# Fitting a nanobody to nuclear transport factor 2

On one side of nuclear transport factor 2, helices lie beside a short loop and the strand that follows it, forming a surface of mixed aromatic, aliphatic and polar side chains. A designed nanobody covers this patch, and here we compare a ranked series of its variants. All structures are computed, and each effect on binding is a judgment from a structure prediction model's rating of the interface, not a measurement.

The target sequence: MANFADVAKQFVEFYYHQFDADRKQLAPLYILTIRQRENSMLTFESASIAGVGGIVEKLSCLPFEKVKHAVSTLDAQPSENGGILILVTGALLVDEEERSMNYSQAFQLLPDGAGSYFIYNDIFKLVFG

The starting nanobody: QVQLVESGGGVVQPGRSLRLSCAASGFTIRFSAMGWYRQAPGKQRELVASILIIFNYINYADSVKGRFTISRDNSKNTMYLQMNSLKPEDTAVYYCARSDSWRPDTEEDYAYWGQGTQVTVSS

Numbering runs sequentially along each chain and follows no antibody scheme. Of the nanobody's three binding loops, CDR1 reaches target Gly115, CDR2 stretches from target Tyr117 across to the helices, and CDR3 lies along the helix bearing target Phe14 and His17. Each round makes one replacement in the parent, meaning the best design so far.

## CDR2 and the helical surface

What happens when nanobody Tyr57 becomes methionine, Y57M? Predicted binding is weaker. The tyrosine rests against target Phe14, Gln18, Gln25, Pro28 and Leu29, and hydrogen-bonds to the Gln25 backbone. With methionine, the model cannot place the nanobody confidently. A flexible chain with no ring or hydroxyl is probably a poor substitute, and the tyrosine stays.

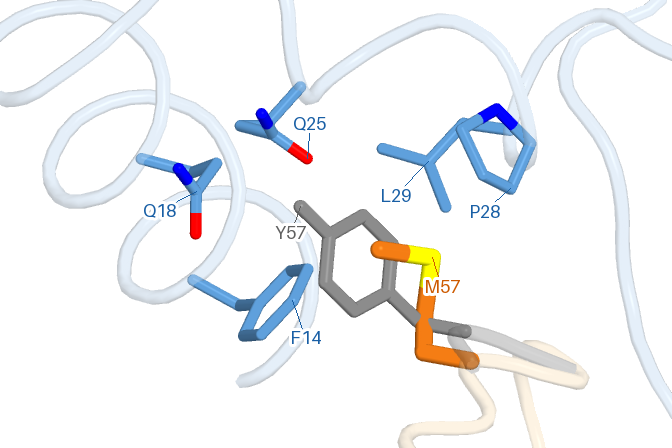
Y57M, with the old side chain in gray, the new one in orange, and target Phe14, Gln18, Gln25, Pro28 and Leu29 in blue. These views use one predicted model apiece and draw its polar contacts as dashes; only those that persist from model to model count as bonds in the text.

How does arginine fare at the same position, Y57R? This too is a predicted loss, and no reliable binding arrangement emerges. Arginine can donate hydrogen bonds, but it would bring a charge to the spot where the tyrosine ring meets nonpolar target Phe14, Pro28 and Leu29.

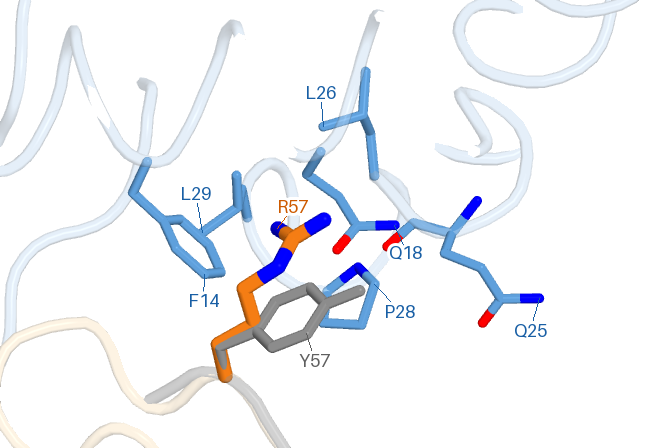
Y57R laid onto the parent's pose, near target Phe14, Gln25, Pro28 and Leu29.

What about the neighboring replacement, N56L? The calculation disfavors it. Nanobody Asn56 only brushes target Asp112 and Ser116, yet the leucine variant has no well-defined position on the target. Those polar neighbors may suit an amide better, though such light contacts do not really explain the result. The starting design remains the parent.

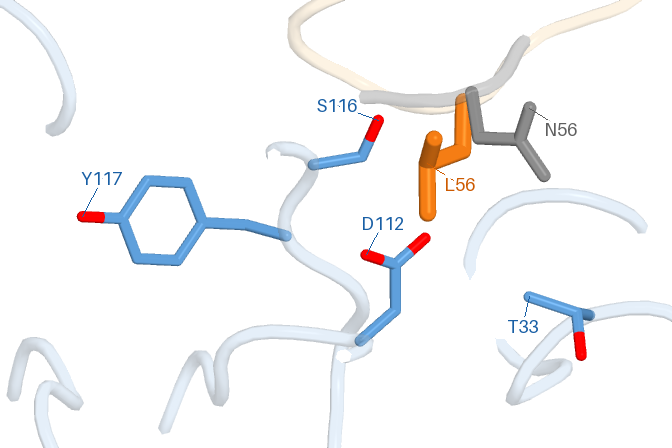
N56L laid onto the parent's pose, near target Thr33, Asp112, Ser116 and Tyr117.

## CDR3 beside target His17

What does R103L do in CDR3? It brings a predicted gain. Nanobody Arg103 lies against target His17, while leucine keeps that contact and also reaches target Phe14. A compact, nonpolar side chain plausibly fits these rings better than a long, charged one. Leu103 is carried forward.

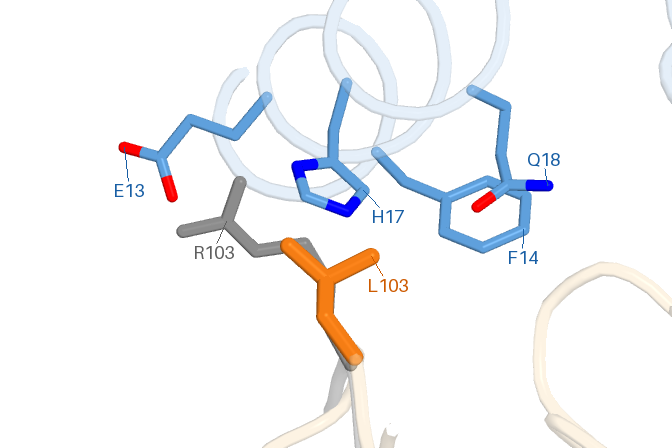
R103L beside target Glu13, Phe14, His17 and Gln18.

## CDR2 and CDR1, from strand to helices

How does the new parent respond to I54W? Predicted binding is much weaker. Nanobody Ile54 forms a backbone-to-backbone hydrogen bond with target Tyr117 and also nestles against that residue. With tryptophan, the docking becomes uncertain, perhaps because the bulky ring keeps the backbones apart.

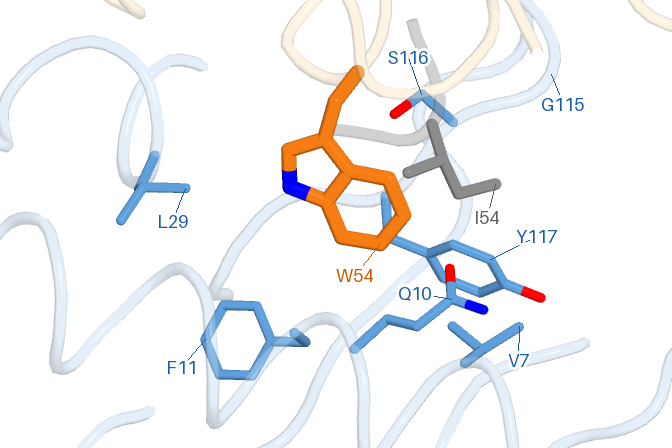
I54W among target Val7, Gln10, Phe11 and Tyr117.

What does Y57R do now that Leu103 is present? It is predicted to be severely damaging. In this parent, nanobody Tyr57 has its earlier contacts plus a hydrogen bond to target Gln18. Arginine again leaves the model without a trustworthy placement, so the change in CDR3 does not appear to make the tyrosine dispensable.

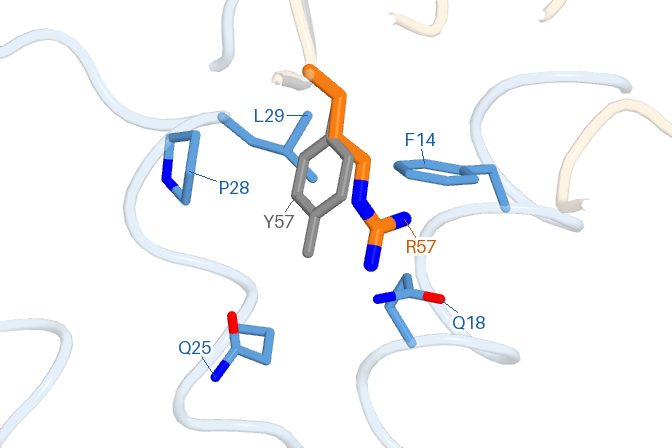
Y57R laid onto the pose of the Leu103 parent, near target Phe14, Gln18, Gln25, Pro28 and Leu29.

Over in CDR1, what comes of R30I? Predicted binding is about the same. Nanobody Arg30 hydrogen-bonds to the backbone of target Gly115, which isoleucine merely grazes. This parent seems able to spare the bond, but with nothing gained, arginine stays.

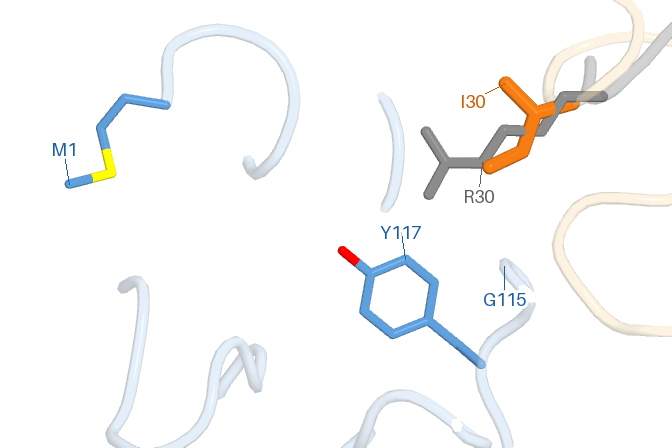
R30I near target Met1, Gly115 and Tyr117.

And if nanobody Ile54 becomes methionine, I54M? The replacement is predicted to be tolerated, with no clear change. Methionine preserves both the backbone bond and the packing with target Tyr117, and extends to target Val7. Its flexibility may let it fit, but the added contact brings no evident benefit, and the parent is unchanged.

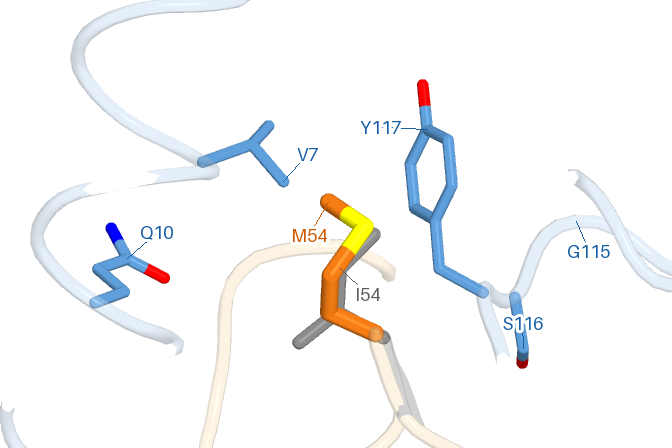
I54M near target Val7, Gln10, Ser116 and Tyr117.

What about alanine there, I54A? Predicted binding is stronger. Alanine gives up the packing against target Tyr117 but keeps the backbone hydrogen bond, and other contacts rearrange. Nanobody Phe31 now meets target Val7, while nanobody Phe55 leaves target Val7 and Gln10 for Leu29 and Leu109. A reasonable inference is that the smaller side chain lets its aromatic neighbor settle into more hydrophobic surroundings. Ala54 joins Leu103 in the parent.

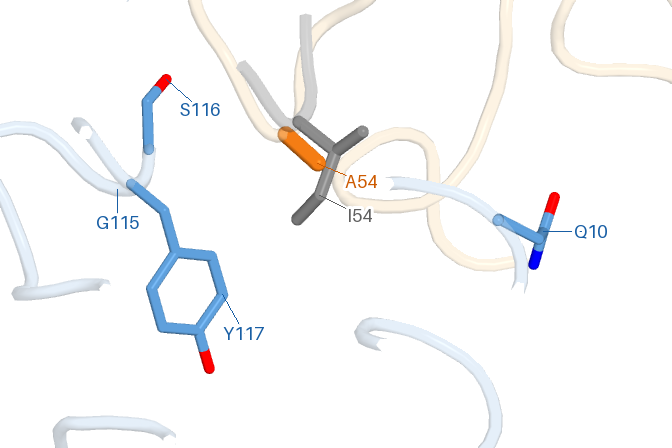
I54A near target Gln10, Gly115, Ser116 and Tyr117.

How does Y57F, which removes just the tyrosine's hydroxyl, compare? It is a predicted loss. Phenylalanine still sits against target Phe14, Pro28 and Leu29, and touches Gln18 too, but it cannot make the hydrogen bond to the Gln25 backbone. Because the ring contacts survive, this round suggests that the hydroxyl itself contributes. Tyr57 is retained.

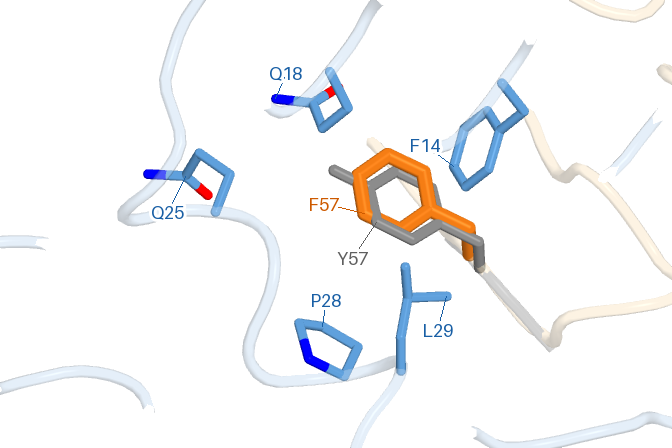
Y57F among target Phe14, Gln18, Gln25, Pro28 and Leu29.

## The base of CDR3

What follows from A111P in the nanobody? The calculation favors it. Neither alanine nor proline makes a lasting contact with the target, so contacts do not explain the result. Proline restricts backbone motion and might steady CDR3 in a useful shape, though that is conjecture. The parent now carries I54A/R103L/A111P.

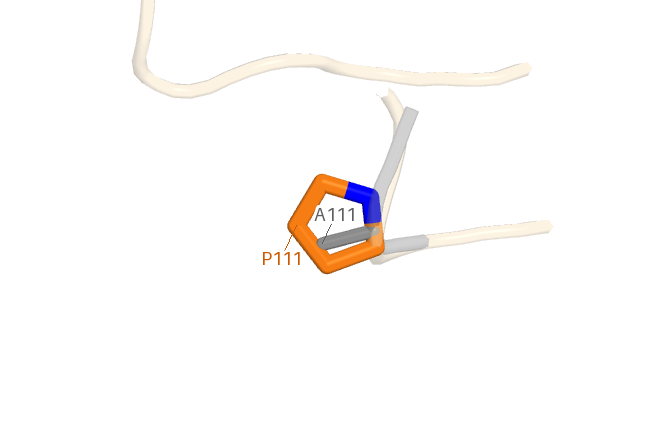
A111P in the nanobody, with no target residue close enough to be drawn.

## Around target Phe11

What is the effect of F55A in CDR2? The predicted loss is large. Nanobody Phe55 sits among target Phe11, Leu29, Leu109 and Tyr117, and without its ring the model finds no convincing way to dock. Alanine's methyl group probably leaves this hydrophobic pocket unfilled, and the parent keeps phenylalanine.

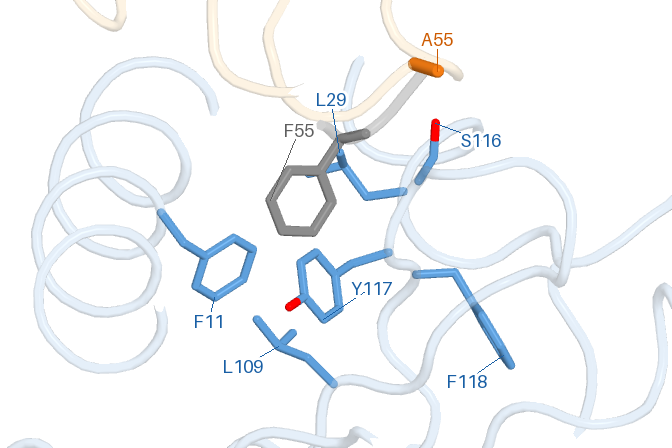
F55A laid onto the parent's pose, among target Phe11, Leu29, Leu109 and Tyr117.

How does W102T play out in CDR3? Predicted binding is weaker. In this parent, nanobody Trp102 covers target Val7, Gln10 and Phe11 and hydrogen-bonds to Gln10. Threonine instead bonds to target Glu13 and touches Phe14.

The effects spread to CDR2: nanobody Phe55 slips from target Leu29 and Leu109 back to Val7 and Gln10, and nanobody Tyr57 loses Leu29. The tryptophan, which stays, may therefore help hold Phe55 in its pocket by occupying the adjacent surface.

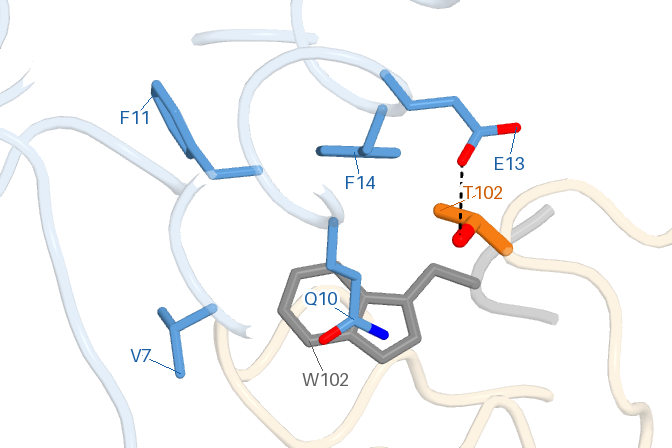
W102T beside target Val7, Gln10, Phe11, Glu13 and Phe14.

## The target's loop and strand at Gly115 to Tyr117

What if nanobody Ala54 becomes histidine, A54H? The calculation strongly disfavors it. Alanine has its backbone bond to target Tyr117, whereas the histidine variant cannot be positioned with confidence. Taken with the tryptophan result, this suggests a tight spot that accepts aliphatic chains, prefers a small one and has trouble with rigid rings.

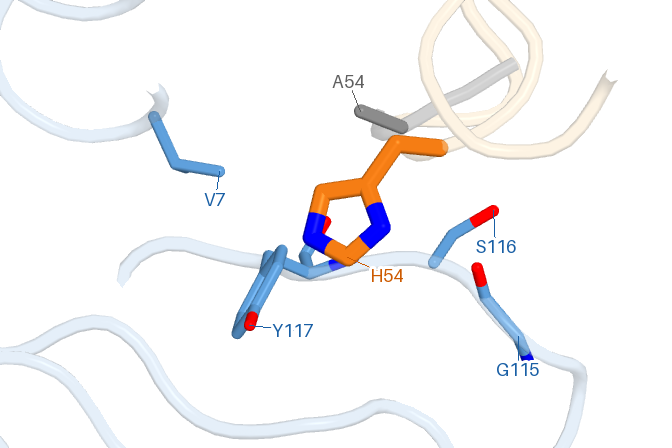
A54H laid onto the parent's pose, near target Val7, Gly115, Ser116 and Tyr117.

What does R30I do in the current parent? This time predicted binding is much weaker. Nanobody Arg30 now lies against target Gly115 as well as bonding to its backbone, while isoleucine again hardly reaches it. The arginine may have become more important as the interface shifted, although I54A and A111P have both entered since the earlier test and neither can be singled out. A replacement tolerated in one parent need not be tolerated in another.

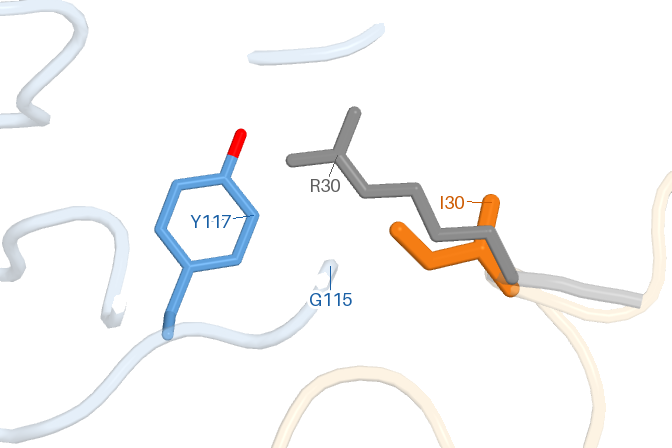
R30I beside target Gly115 and Tyr117.

## The helix bearing target Gln10 and Phe14

How does the design take L52G in CDR2? It is predicted to be highly damaging. Nanobody Leu52 leans on target Phe14, and with glycine no dependable complex is modelled. Removing the side chain takes away a hydrophobic contact and may also loosen the loop that carries Phe55 and Tyr57. Leucine stays.

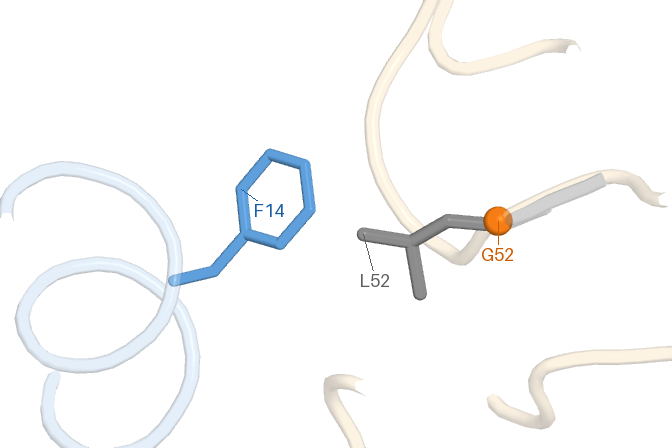
L52G laid onto the parent's pose, beside target Phe14.

What about serine in place of nanobody Trp102, W102S? The result is a predicted loss. Serine touches target Gln10 and hydrogen-bonds to Glu13, but lacks the tryptophan's reach to Val7 and Phe11. Nanobody Phe55 again trades target Leu29 and Leu109 for Val7 and Gln10. Nanobody Phe31 picks up target Asn3, and framework Asn74 loses its bond to the target's Gly115 backbone. As with threonine, a new polar contact does not seem to make up for the missing ring.

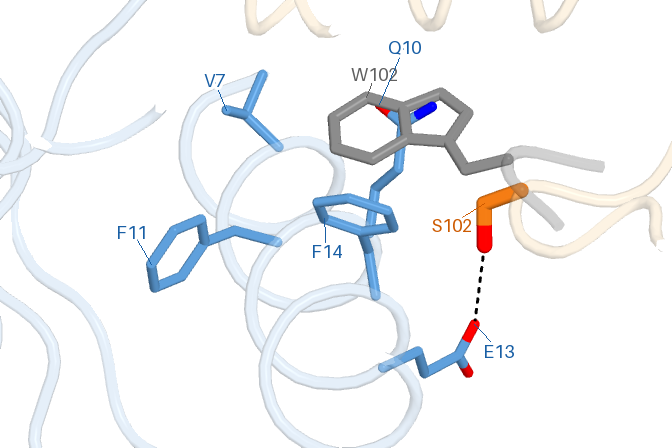
W102S beside target Val7, Gln10, Phe11, Glu13 and Phe14.

## CDR1 at target Gly115

How does histidine serve in place of nanobody Arg30, R30H? Predicted binding is weaker. Histidine only skims target Gly115, where arginine both packs and hydrogen-bonds, probably because it is too short to do the same job. The backbone of nanobody Asn56 gains a hydrogen bond to target Ser116, but that apparently does not compensate, and arginine remains.

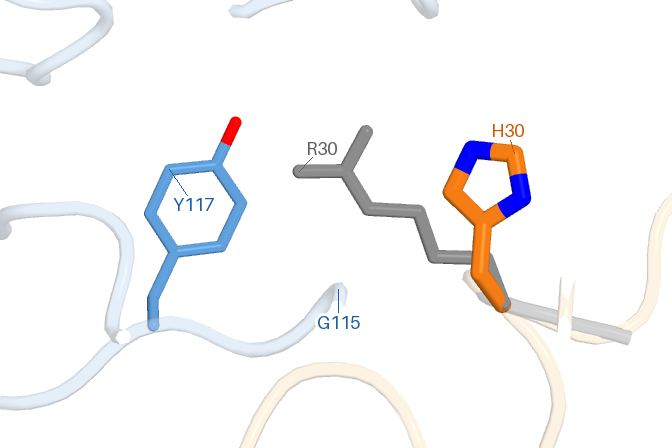
R30H beside target Gly115 and Tyr117.

## The whole interface

The best design of the series is I54A/R103L/A111P. Its predicted binding is much stronger than that of the starting nanobody, and its interface is modelled with moderate confidence.

Its sequence: QVQLVESGGGVVQPGRSLRLSCAASGFTIRFSAMGWYRQAPGKQRELVASILIAFNYINYADSVKGRFTISRDNSKNTMYLQMNSLKPEDTAVYYCARSDSWLPDTEEDYPYWGQGTQVTVSS

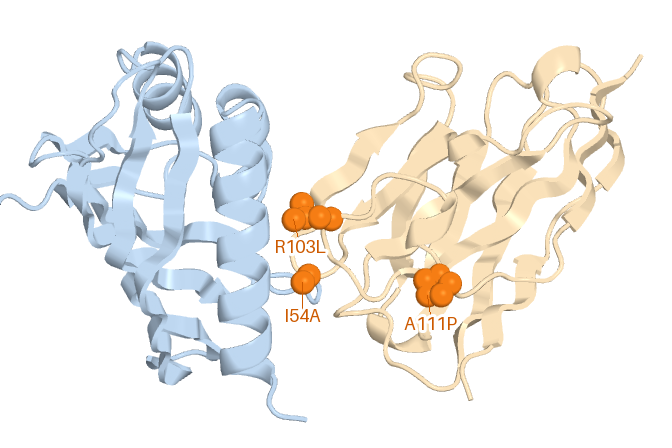
The final complex, with the target in pale blue, the nanobody in pale orange and the side chains from I54A/R103L/A111P as orange spheres.

What does this target want from a binder? The predictions favor an aromatic center. Nanobody Phe55 fills the pocket formed by target Phe11, Leu29, Leu109 and Tyr117, with the broad ring of nanobody Trp102 covering the adjacent helix. Nanobody Tyr57 supplies both a ring and a hydroxyl that reaches the target's Gln25 backbone. Leucines at nanobody positions 52 and 103 add nonpolar cover for target Phe14.

Along the target's loop and strand, hydrogen bonds to the backbone dominate. The calculation prefers a small alanine at nanobody position 54, paired with target Tyr117, and a long arginine at position 30, reaching target Gly115. Nanobody Ile53, Arg72 and Asn74 also bond to this loop, though no round tests them. Away from the contact surface, proline is favored at nanobody position 111.

The predictions argue against rings at nanobody position 54, leucine at 56, and small side chains at 52, 55 or 102. They also disfavor every tested substitute for Tyr57 and, once the rest of this interface is in place, shorter substitutes for Arg30.